Q: The target is a single-stranded DNA-binding protein from Streptomycetaceae, possibly just one domain of it, and the binder is a 63-residue minibinder.

Target sequence: MGETLVTIVGNVATQPELKQTSTGVPVTRFRLATTERRYDRSEERWSDGHTSFYTVWAWRTLGENVAGSVGIGEPLVVQGRLRVHEREDKGQSFVSASIDAVAVGHDMSRGTSAFRRVLKARADLVDPLPDPSPPAKAQAKSTKADAQEPQPPAKERELVPS

Starting binder: SEEYYEELFKKNKPGSEEALRALKEALKKAMRNGDYEGIRMILQFMAKNYTEEQQEKFFALFQ

Backbone model:
């Protein structure tokens, strides 16, 4: 309990790559660069405030869709659960922020996007992969070390029974 | 322009703090201006040429 739901707007700062946890759960991780704009009363204009980087975790189907849809530099709106933790680098402590994403979309104030619906296989008639890659056996390590394998959040509630 | 970014990147290969600061200022400027292509080019350059550790050092400059 005590979730902090936030909406963060920024640019993709590292390549989103689909990986799997040690237990086979799909996940896409990337950094998101944000800049707070502040109104500068002395200049009577908006100016740069502070640029921050968030680590975004997109789990399961969301992660698959993000990895296939967005690339470095693209402007995004990310809504999710904020987690703040200490990070150490070279003996110094830093406060790091992570977001377990609930929704990810392109920021249309910065451009356009081509939406494609994820269709059921029969409705799309897409040729199946010749041999389905077992995601559980894929190399899940995307980066070394600090890619702590967080537990995936509780499976997103299926609000509508299928 | 793309030529501006290509010159910027040639001067700012990894290995120095000056390179990181130059890239930081360029990224801040591109973000302030909504220059999506500039943002993409800077970040792609870093992804290709900087190690993960060096990229984390770059991100830390914004703290």
């Amino acid at each position: 309990m005590g979730e902090t739901l936030v909406t963060i707007v920024g640019n993709v700062a590292t390549q989103p790559e689909l990986k799997q946890t040690s237990t086979g759960v799909p996940v896409t991780r990337f950094r998101l660069a944000t800049t707070e704009r502040r109104y500068d009363r002395s200049e009577e204009r908006w100016s740069d405030g502070h640029t921050s980087f968030y680590t975004v975790w997109a789990w399961r189907t969301l992660g698959e869709n993000v990895a296939g849809s967005v690339g470095i530099g693209e402007p995004l709106v990310v809504q999710g659960r904020l987690r703040v933790h200490e990070r150490e680098d070279k003996g110094q402590s830093f406060v790091s922020a992570s977001i377990d994403a609930v929704a990810v979309g392109h920021d249309m104030s910065r451009g356009t996007s081509a939406f494609r619906r994820v269709l059921k296989a029969r409705a799309d008639l897409v040729d199946p992969l010749p041999d389905p890659s077992p995601p559980a056996k894929a190399q899940a390590k995307s980066t070394k070390a600090d890619a702590q394998e967080p537990q995936p959040p509780a499976k997103e509630r299926e609000l509508v029974p299928s | 322009s793309e030529e501006y970014y290509e010159e910027l990147f040639k001067k700012n290969k990894p290995g120095s703090e000056e390179a990181l600061r130059a890239l930081k200022e360029a990224l801040k400027k591109a973000m302030r201006n909504g220059d999506y292509e500039g943002i993409r080019m800077i970040l792609q350059f870093m992804a290709k040429n900087y190690t993960e550790e060096q990229q984390e050092k770059f991100f830390a400059l914004f703290q």

Where do they meet?

A: On target strands carrying N11, R31, A33 to T35, H50 to F53, G73 to P75 and V95, and loops carrying A13, T14, D48, G49, I72 and R110. Binder helices 2, 3 and 4 face this site. All structures and binding effects here are computed estimates, not measurements. Each variant is compared with the reference, the best design so far.

Q: Binder M31, in helix 2, rests against target A33, T34 and T51. What is the binding consequence of M31Q?

A: Greatly reduced binding is predicted. The variant cannot be placed on the target with confidence. Glutamine is similar in length but polar, so this spot probably needs methionine's hydrophobic character.

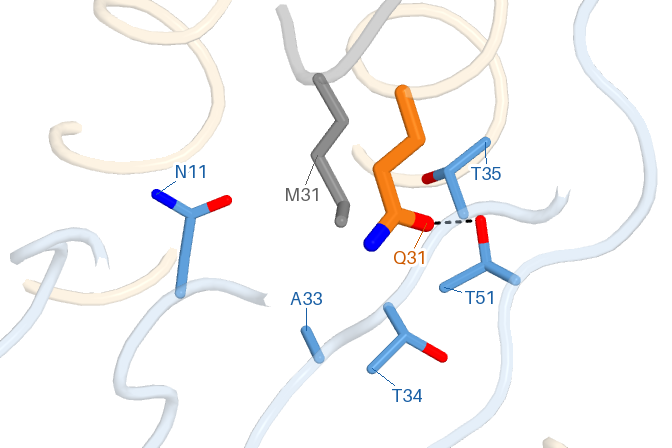
M31Q near target A33, T34 and T51, with the old side chain gray, the new one orange and target residues blue. Here and below, any dashes link polar atoms that lie close in one sampled model; the text goes by what most predictions agree on, which may be fewer bonds.

Q: Binder R40, in helix 3, grazes target I72 and G73, while F62, in helix 4, lies against target T51 and F53. Is R40K with F62Q likely to be harmful?

A: Yes, likely harmful. K40 brushes I72, and Q62 trades the ring's packing for a backbone hydrogen bond with target H50. Despite gains elsewhere, including a salt bridge from binder E56 to target R29, the reference stays. Losing the ring may be the cost, but the swaps come together.

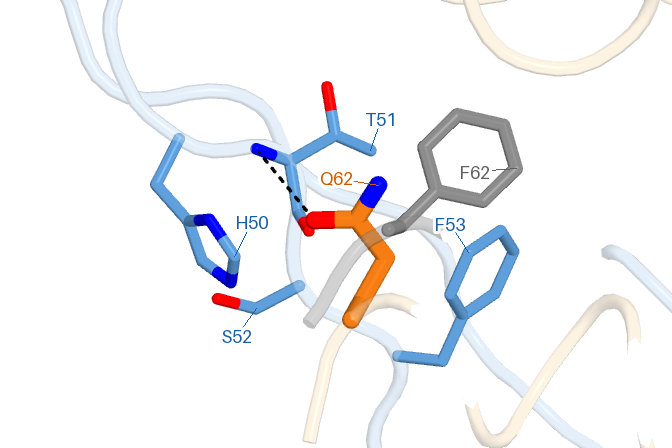
F62Q with target H50, T51, S52 and F53.

Q: Binder K28, in helix 2, skims target T51, and Q44, in helix 3, leans on target I72. Does K28E with Q44E help or hurt?

A: It helps, in the prediction, and becomes the reference. E28 lightly touches H50 and T51, and E44 stays against I72. Such similar contacts explain little. Added negative charge may suit a site bearing arginines, though neither swap can be credited alone.

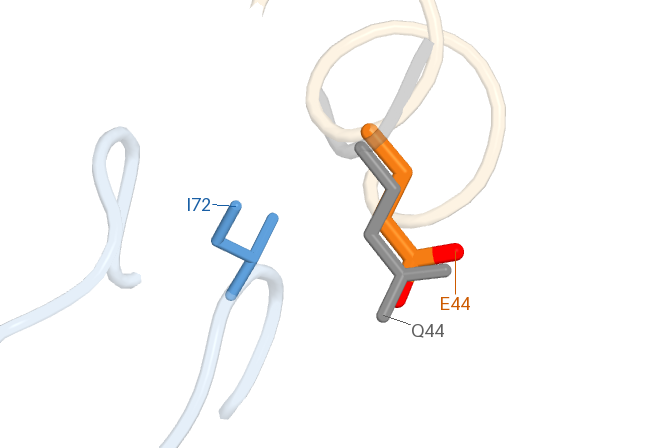
Q44E beside target I72.

Q: In this reference, binder M31 contacts target A33 and T34. Summarise the effect of M31Q here.

A: Much weaker predicted binding. Q31 hydrogen-bonds to target T35 and T51, but those bonds apparently cannot repay the lost packing and the cost of taking an amide out of water.

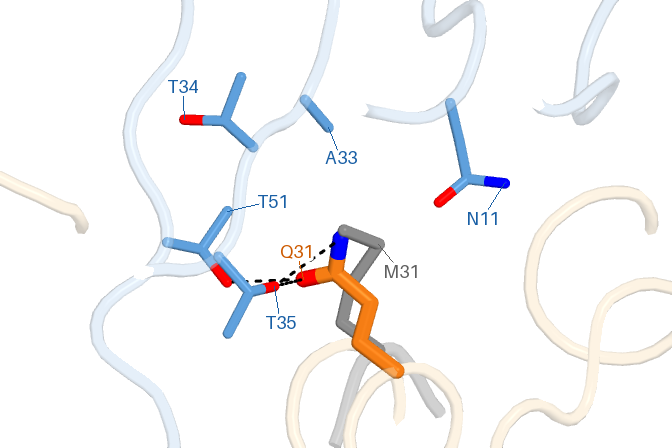
M31Q among target N11, A33, T34, T35 and T51.

Q: Neither binder N12, in a loop, nor F45, in helix 3, touches the target consistently. Is N12Y with F45H likely to harm binding?

A: No, likely beneficial, and both are carried forward. Y12 and H45 also lack lasting target contacts, so the interface offers no explanation. An effect on the binder's own fold is possible.

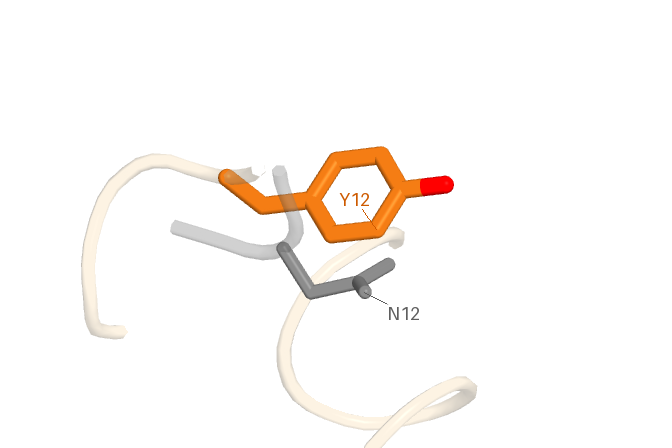
N12Y, with no target residue close enough to draw.

Q: Binder F59, in helix 4, covers target T14, R31 and F53. Does F59Q help or hurt?

A: It is predicted to hurt. Q59 still meets R31 and F53 and hydrogen-bonds to R31, but T14 drops away, as does binder E56's salt bridge with R31. A flat ring probably fits better between the arginine and the target's phenylalanine.

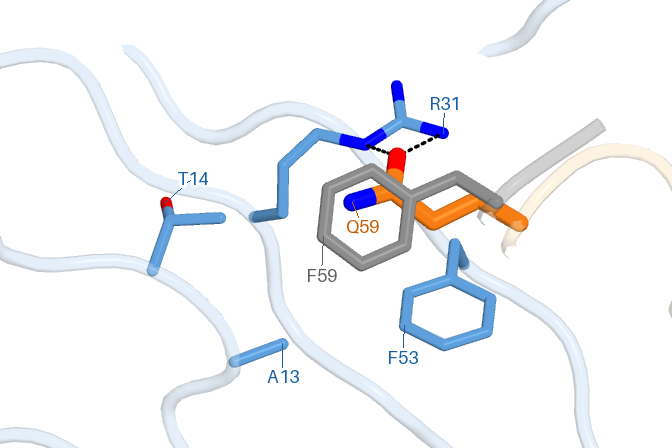
F59Q with target A13, T14, R31 and F53.

Q: Binder E28 only brushes target H50 and T51. What does E28F mean for binding?

A: Sharply reduced binding, by prediction. F28 settles against target D48, and binder R32 loses its contact with target G49. A bulky hydrophobic ring seems ill suited to this polar edge.

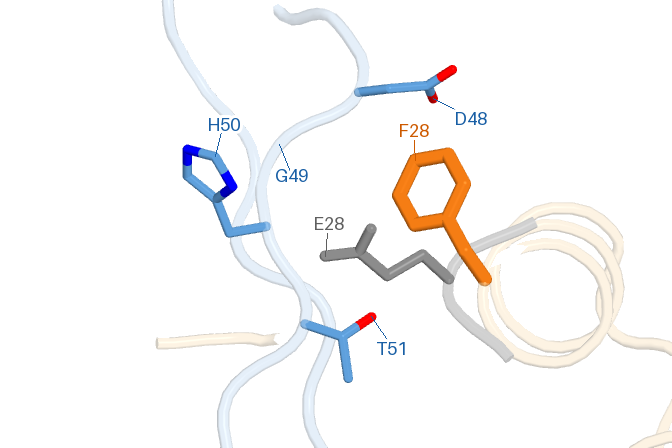
E28F near target D48, G49, H50 and T51.

Q: Binder R40 makes glancing contact with target I72 and G73. Is R40G likely to be harmful?

A: Yes, likely harmful. G40 just reaches G73, and binder Y36 loses its packing there. Glycine tends to destabilise helices, so a looser helix 3 may be the cause.

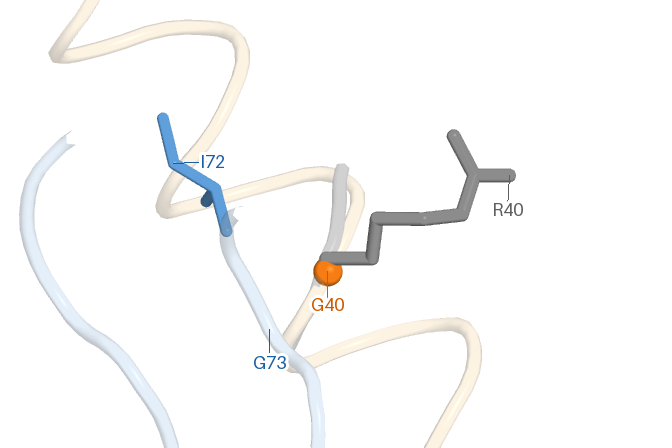
R40G beside target I72 and G73.

Q: Binder Y36, in helix 3, lies over target G73 and P75. Does Y36K help or hurt?

A: It hurts predicted binding badly. K36 hydrogen-bonds to the backbone of target R110 instead, and binder R32 leaves target G49. Glycine and proline offer a surface that suits an aromatic ring, which a thin, charged chain presumably covers poorly.

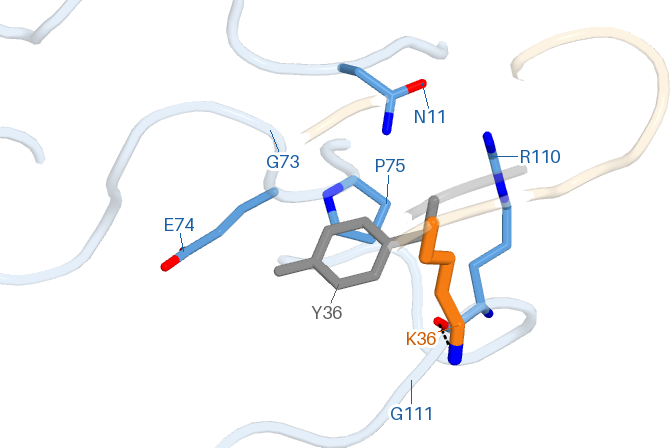
Y36K with target G73, E74, P75 and R110.

Q: Binder F58, in helix 4, has only a faint contact with target F53. Summarise the consequence of F58K.

A: Modelled binding drops steeply, and the pose shifts. K58 holds no target contact. Binder E28 gains a hydrogen bond to target T51 and Y36 one to target R110, but binder R32, Y36 and F59 lose target G49, G73 and T14, respectively. F58 may support the binder's core and so position the interface residues.

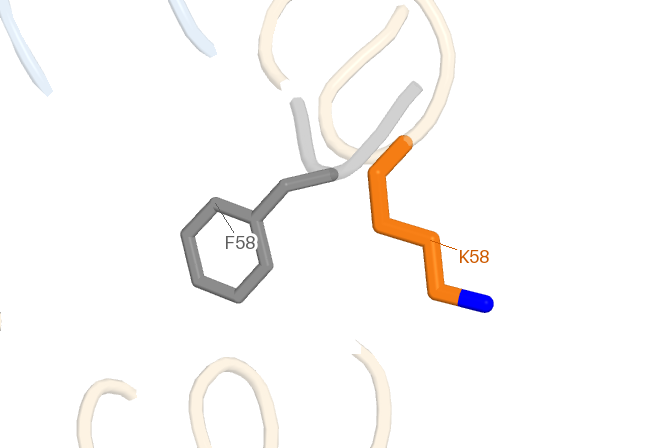
F58K, with the old binder laid onto the new pose and no target residue close enough to draw.

Q: Binder M31 now touches target N11, A33 and T34, and R40 grazes target I72 and G73. Is M31F with R40L likely to be harmful?

A: Yes, likely very harmful. F31 meets target A33, T35 and T51, while L40 keeps the same light contacts. Binder Y36 trades target G73 for R110. A rigid ring may fit worse than flexible methionine, but R40L could also be responsible.

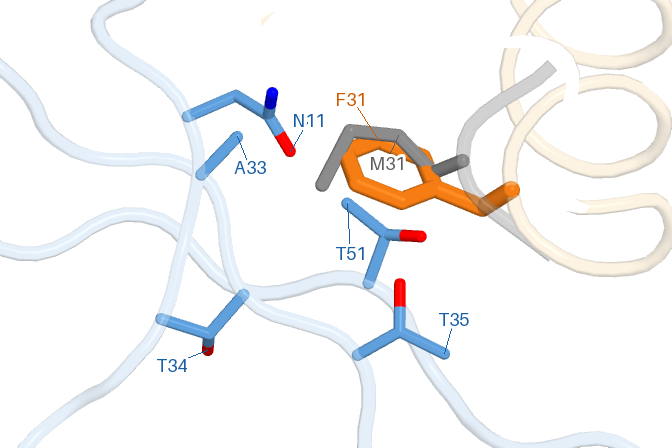
M31F among target N11, A33, T34, T35 and T51.

Q: Binder F62 rests on target T51 and F53, with R40 at the fringe of target I72 and G73. Does R40L with F62Y help or hurt?

A: It hurts greatly, by prediction. Both new residues keep the old partners, so contacts do not explain it. Burying tyrosine's hydroxyl could be costly, as could losing the charge at 40. Both variants containing R40L fare badly, but neither isolates it.

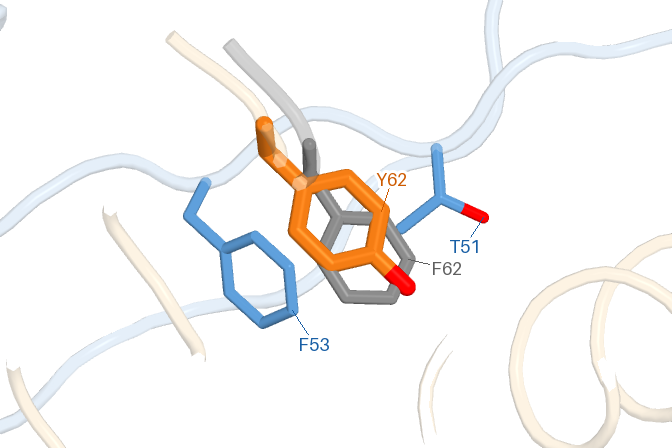
F62Y against target T51 and F53.

Q: Binder R32, in helix 2, touches target G49, and Y36 covers target G73 and P75. What follows from R32H with Y36R?

A: Far weaker binding is expected. H32 has no persistent contact, and R36 keeps P75 without G73. This agrees with Y36K in suggesting that a long cation cannot replace the ring, although R32H may contribute.

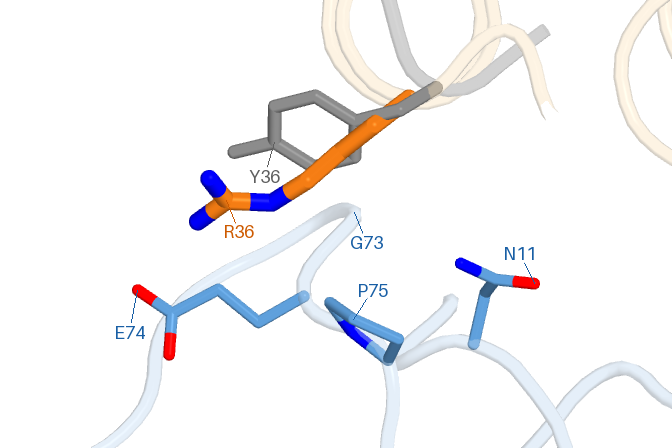
Y36R with target N11, G73, E74 and P75.

Q: Binder L43, in helix 3, sits against target A13. Is L43F likely to be harmful?

A: No, likely beneficial, and it becomes the reference. F43 keeps A13 and reaches target A33 and F53, while binder L27 also comes against F53. The larger ring seems to fill hydrophobic space that leucine leaves open.

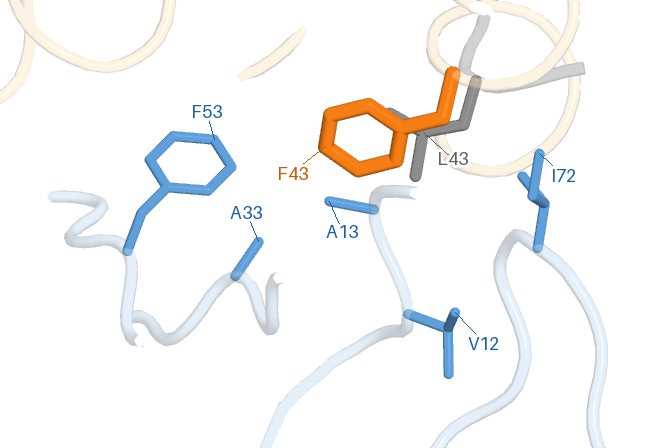
L43F among target V12, A13, A33, F53 and I72.

Q: Binder R40 still skims target I72 and G73. Does R40K alone help or hurt?

A: Neither, in the prediction, so R40 stays. K40 lies against G73. A long, positive, helix-friendly side chain seems sufficient. This also points to F62Q as the liability in the earlier pair, albeit on a different reference.

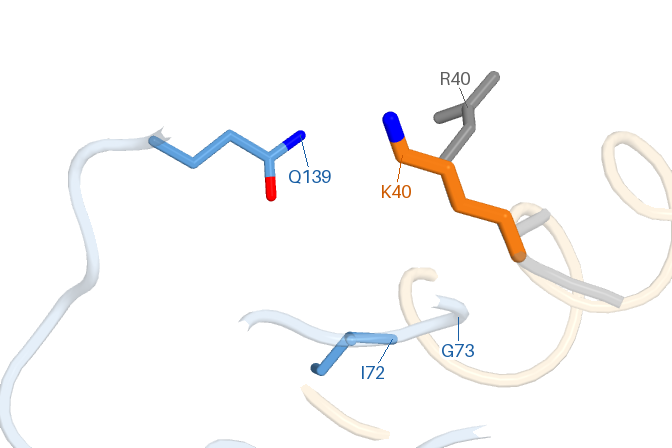
R40K near target I72, G73 and Q139.

Q: Binder F43 contacts target A13, A33 and F53. Summarise the effect of F43W.

A: Severely reduced predicted binding, with no reliable placement on the target. The space that accepts phenylalanine is probably too small for tryptophan's double ring.

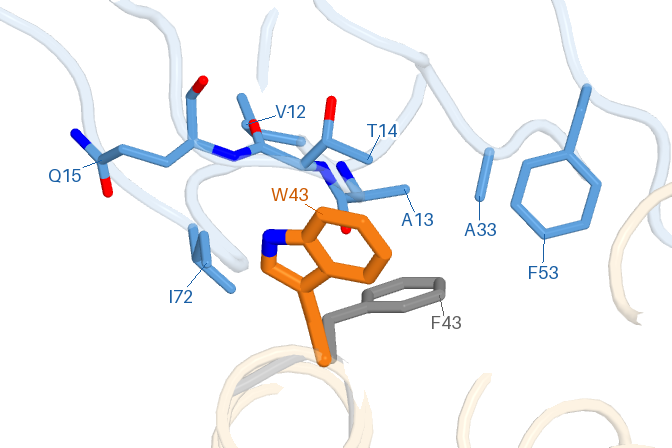
F43W laid onto the earlier design's pose, near target A13, A33, F53 and I72.

Q: Binder Q63, the terminal residue, hydrogen-bonds to the backbone of target V95. Is Q63V likely to be harmful?

A: No, likely neutral, and the reference is unchanged. V63 makes no lasting contact, so the bond seems to be worth little, perhaps because water competes for it at a chain end.

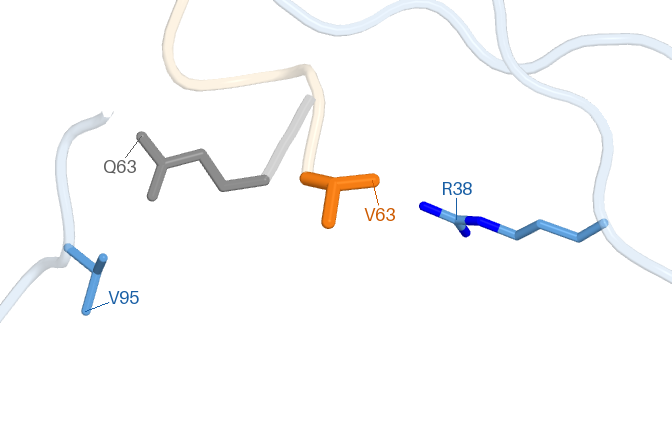
Q63V near target R38 and V95.

Q: Binder F59 lies against target T14, R31 and F53, and F62 against target T51 and F53. Does F59D with F62K help or hurt?

A: It hurts predicted binding heavily. D59 touches F53 and forms a salt bridge with R31, but binder E56 loses its own, and K62 has no steady partner. Binder F43 and F58 gain packing, while L27 and Q63 lose their contacts. Replacing both rings with charges probably leaves target F53 poorly covered, though the blame cannot be divided.

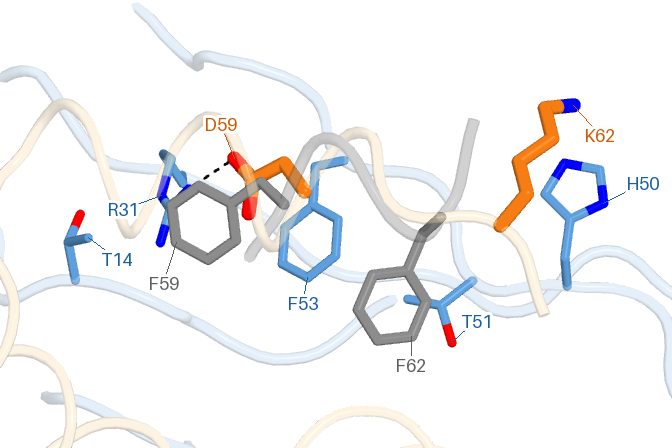
F59D and F62K with target T14, R31, H50, T51 and F53.

Q: Which design is best overall?

A: The one carrying N12Y, K28E, L43F, Q44E and F45H. It is predicted to bind far better than the start, with a confidently modelled interface.

Final binder: SEEYYEELFKKYKPGSEEALRALKEALEKAMRNGDYEGIRMIFEHMAKNYTEEQQEKFFALFQ

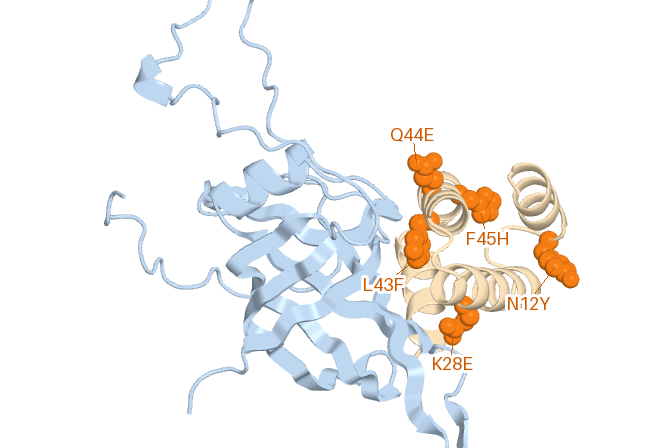
The whole final complex, with the target pale blue, the binder pale orange and side chains that differ from the start as orange spheres.

Q: What does this target want from a binder?

A: The predictions favor hydrophobic cover around target A13, A33 and F53. Binder position 43 does best with phenylalanine, as leucine seems too small and tryptophan too large. Binder L27, F59 and F62 also surround target F53, although the evidence for F62 comes only from paired swaps. They favor methionine at binder 31 against target A33 to T35, tyrosine at 36 over target G73 and P75, and phenylalanine at 58, probably as internal support.

Around that centre, they favor polar side chains. In the final model, binder E28 hydrogen-bonds to target T51, E44 lies against target I72, R32 meets target D48 and G49, and E56 pairs with target R31. Binder position 40 accepts arginine or lysine, and 63 tolerates valine.

They disfavor glycine at binder 40, a bulky ring at 28, and polar or charged replacements at 31, 36, 58 and 59, even when these bring a new hydrogen bond or salt bridge.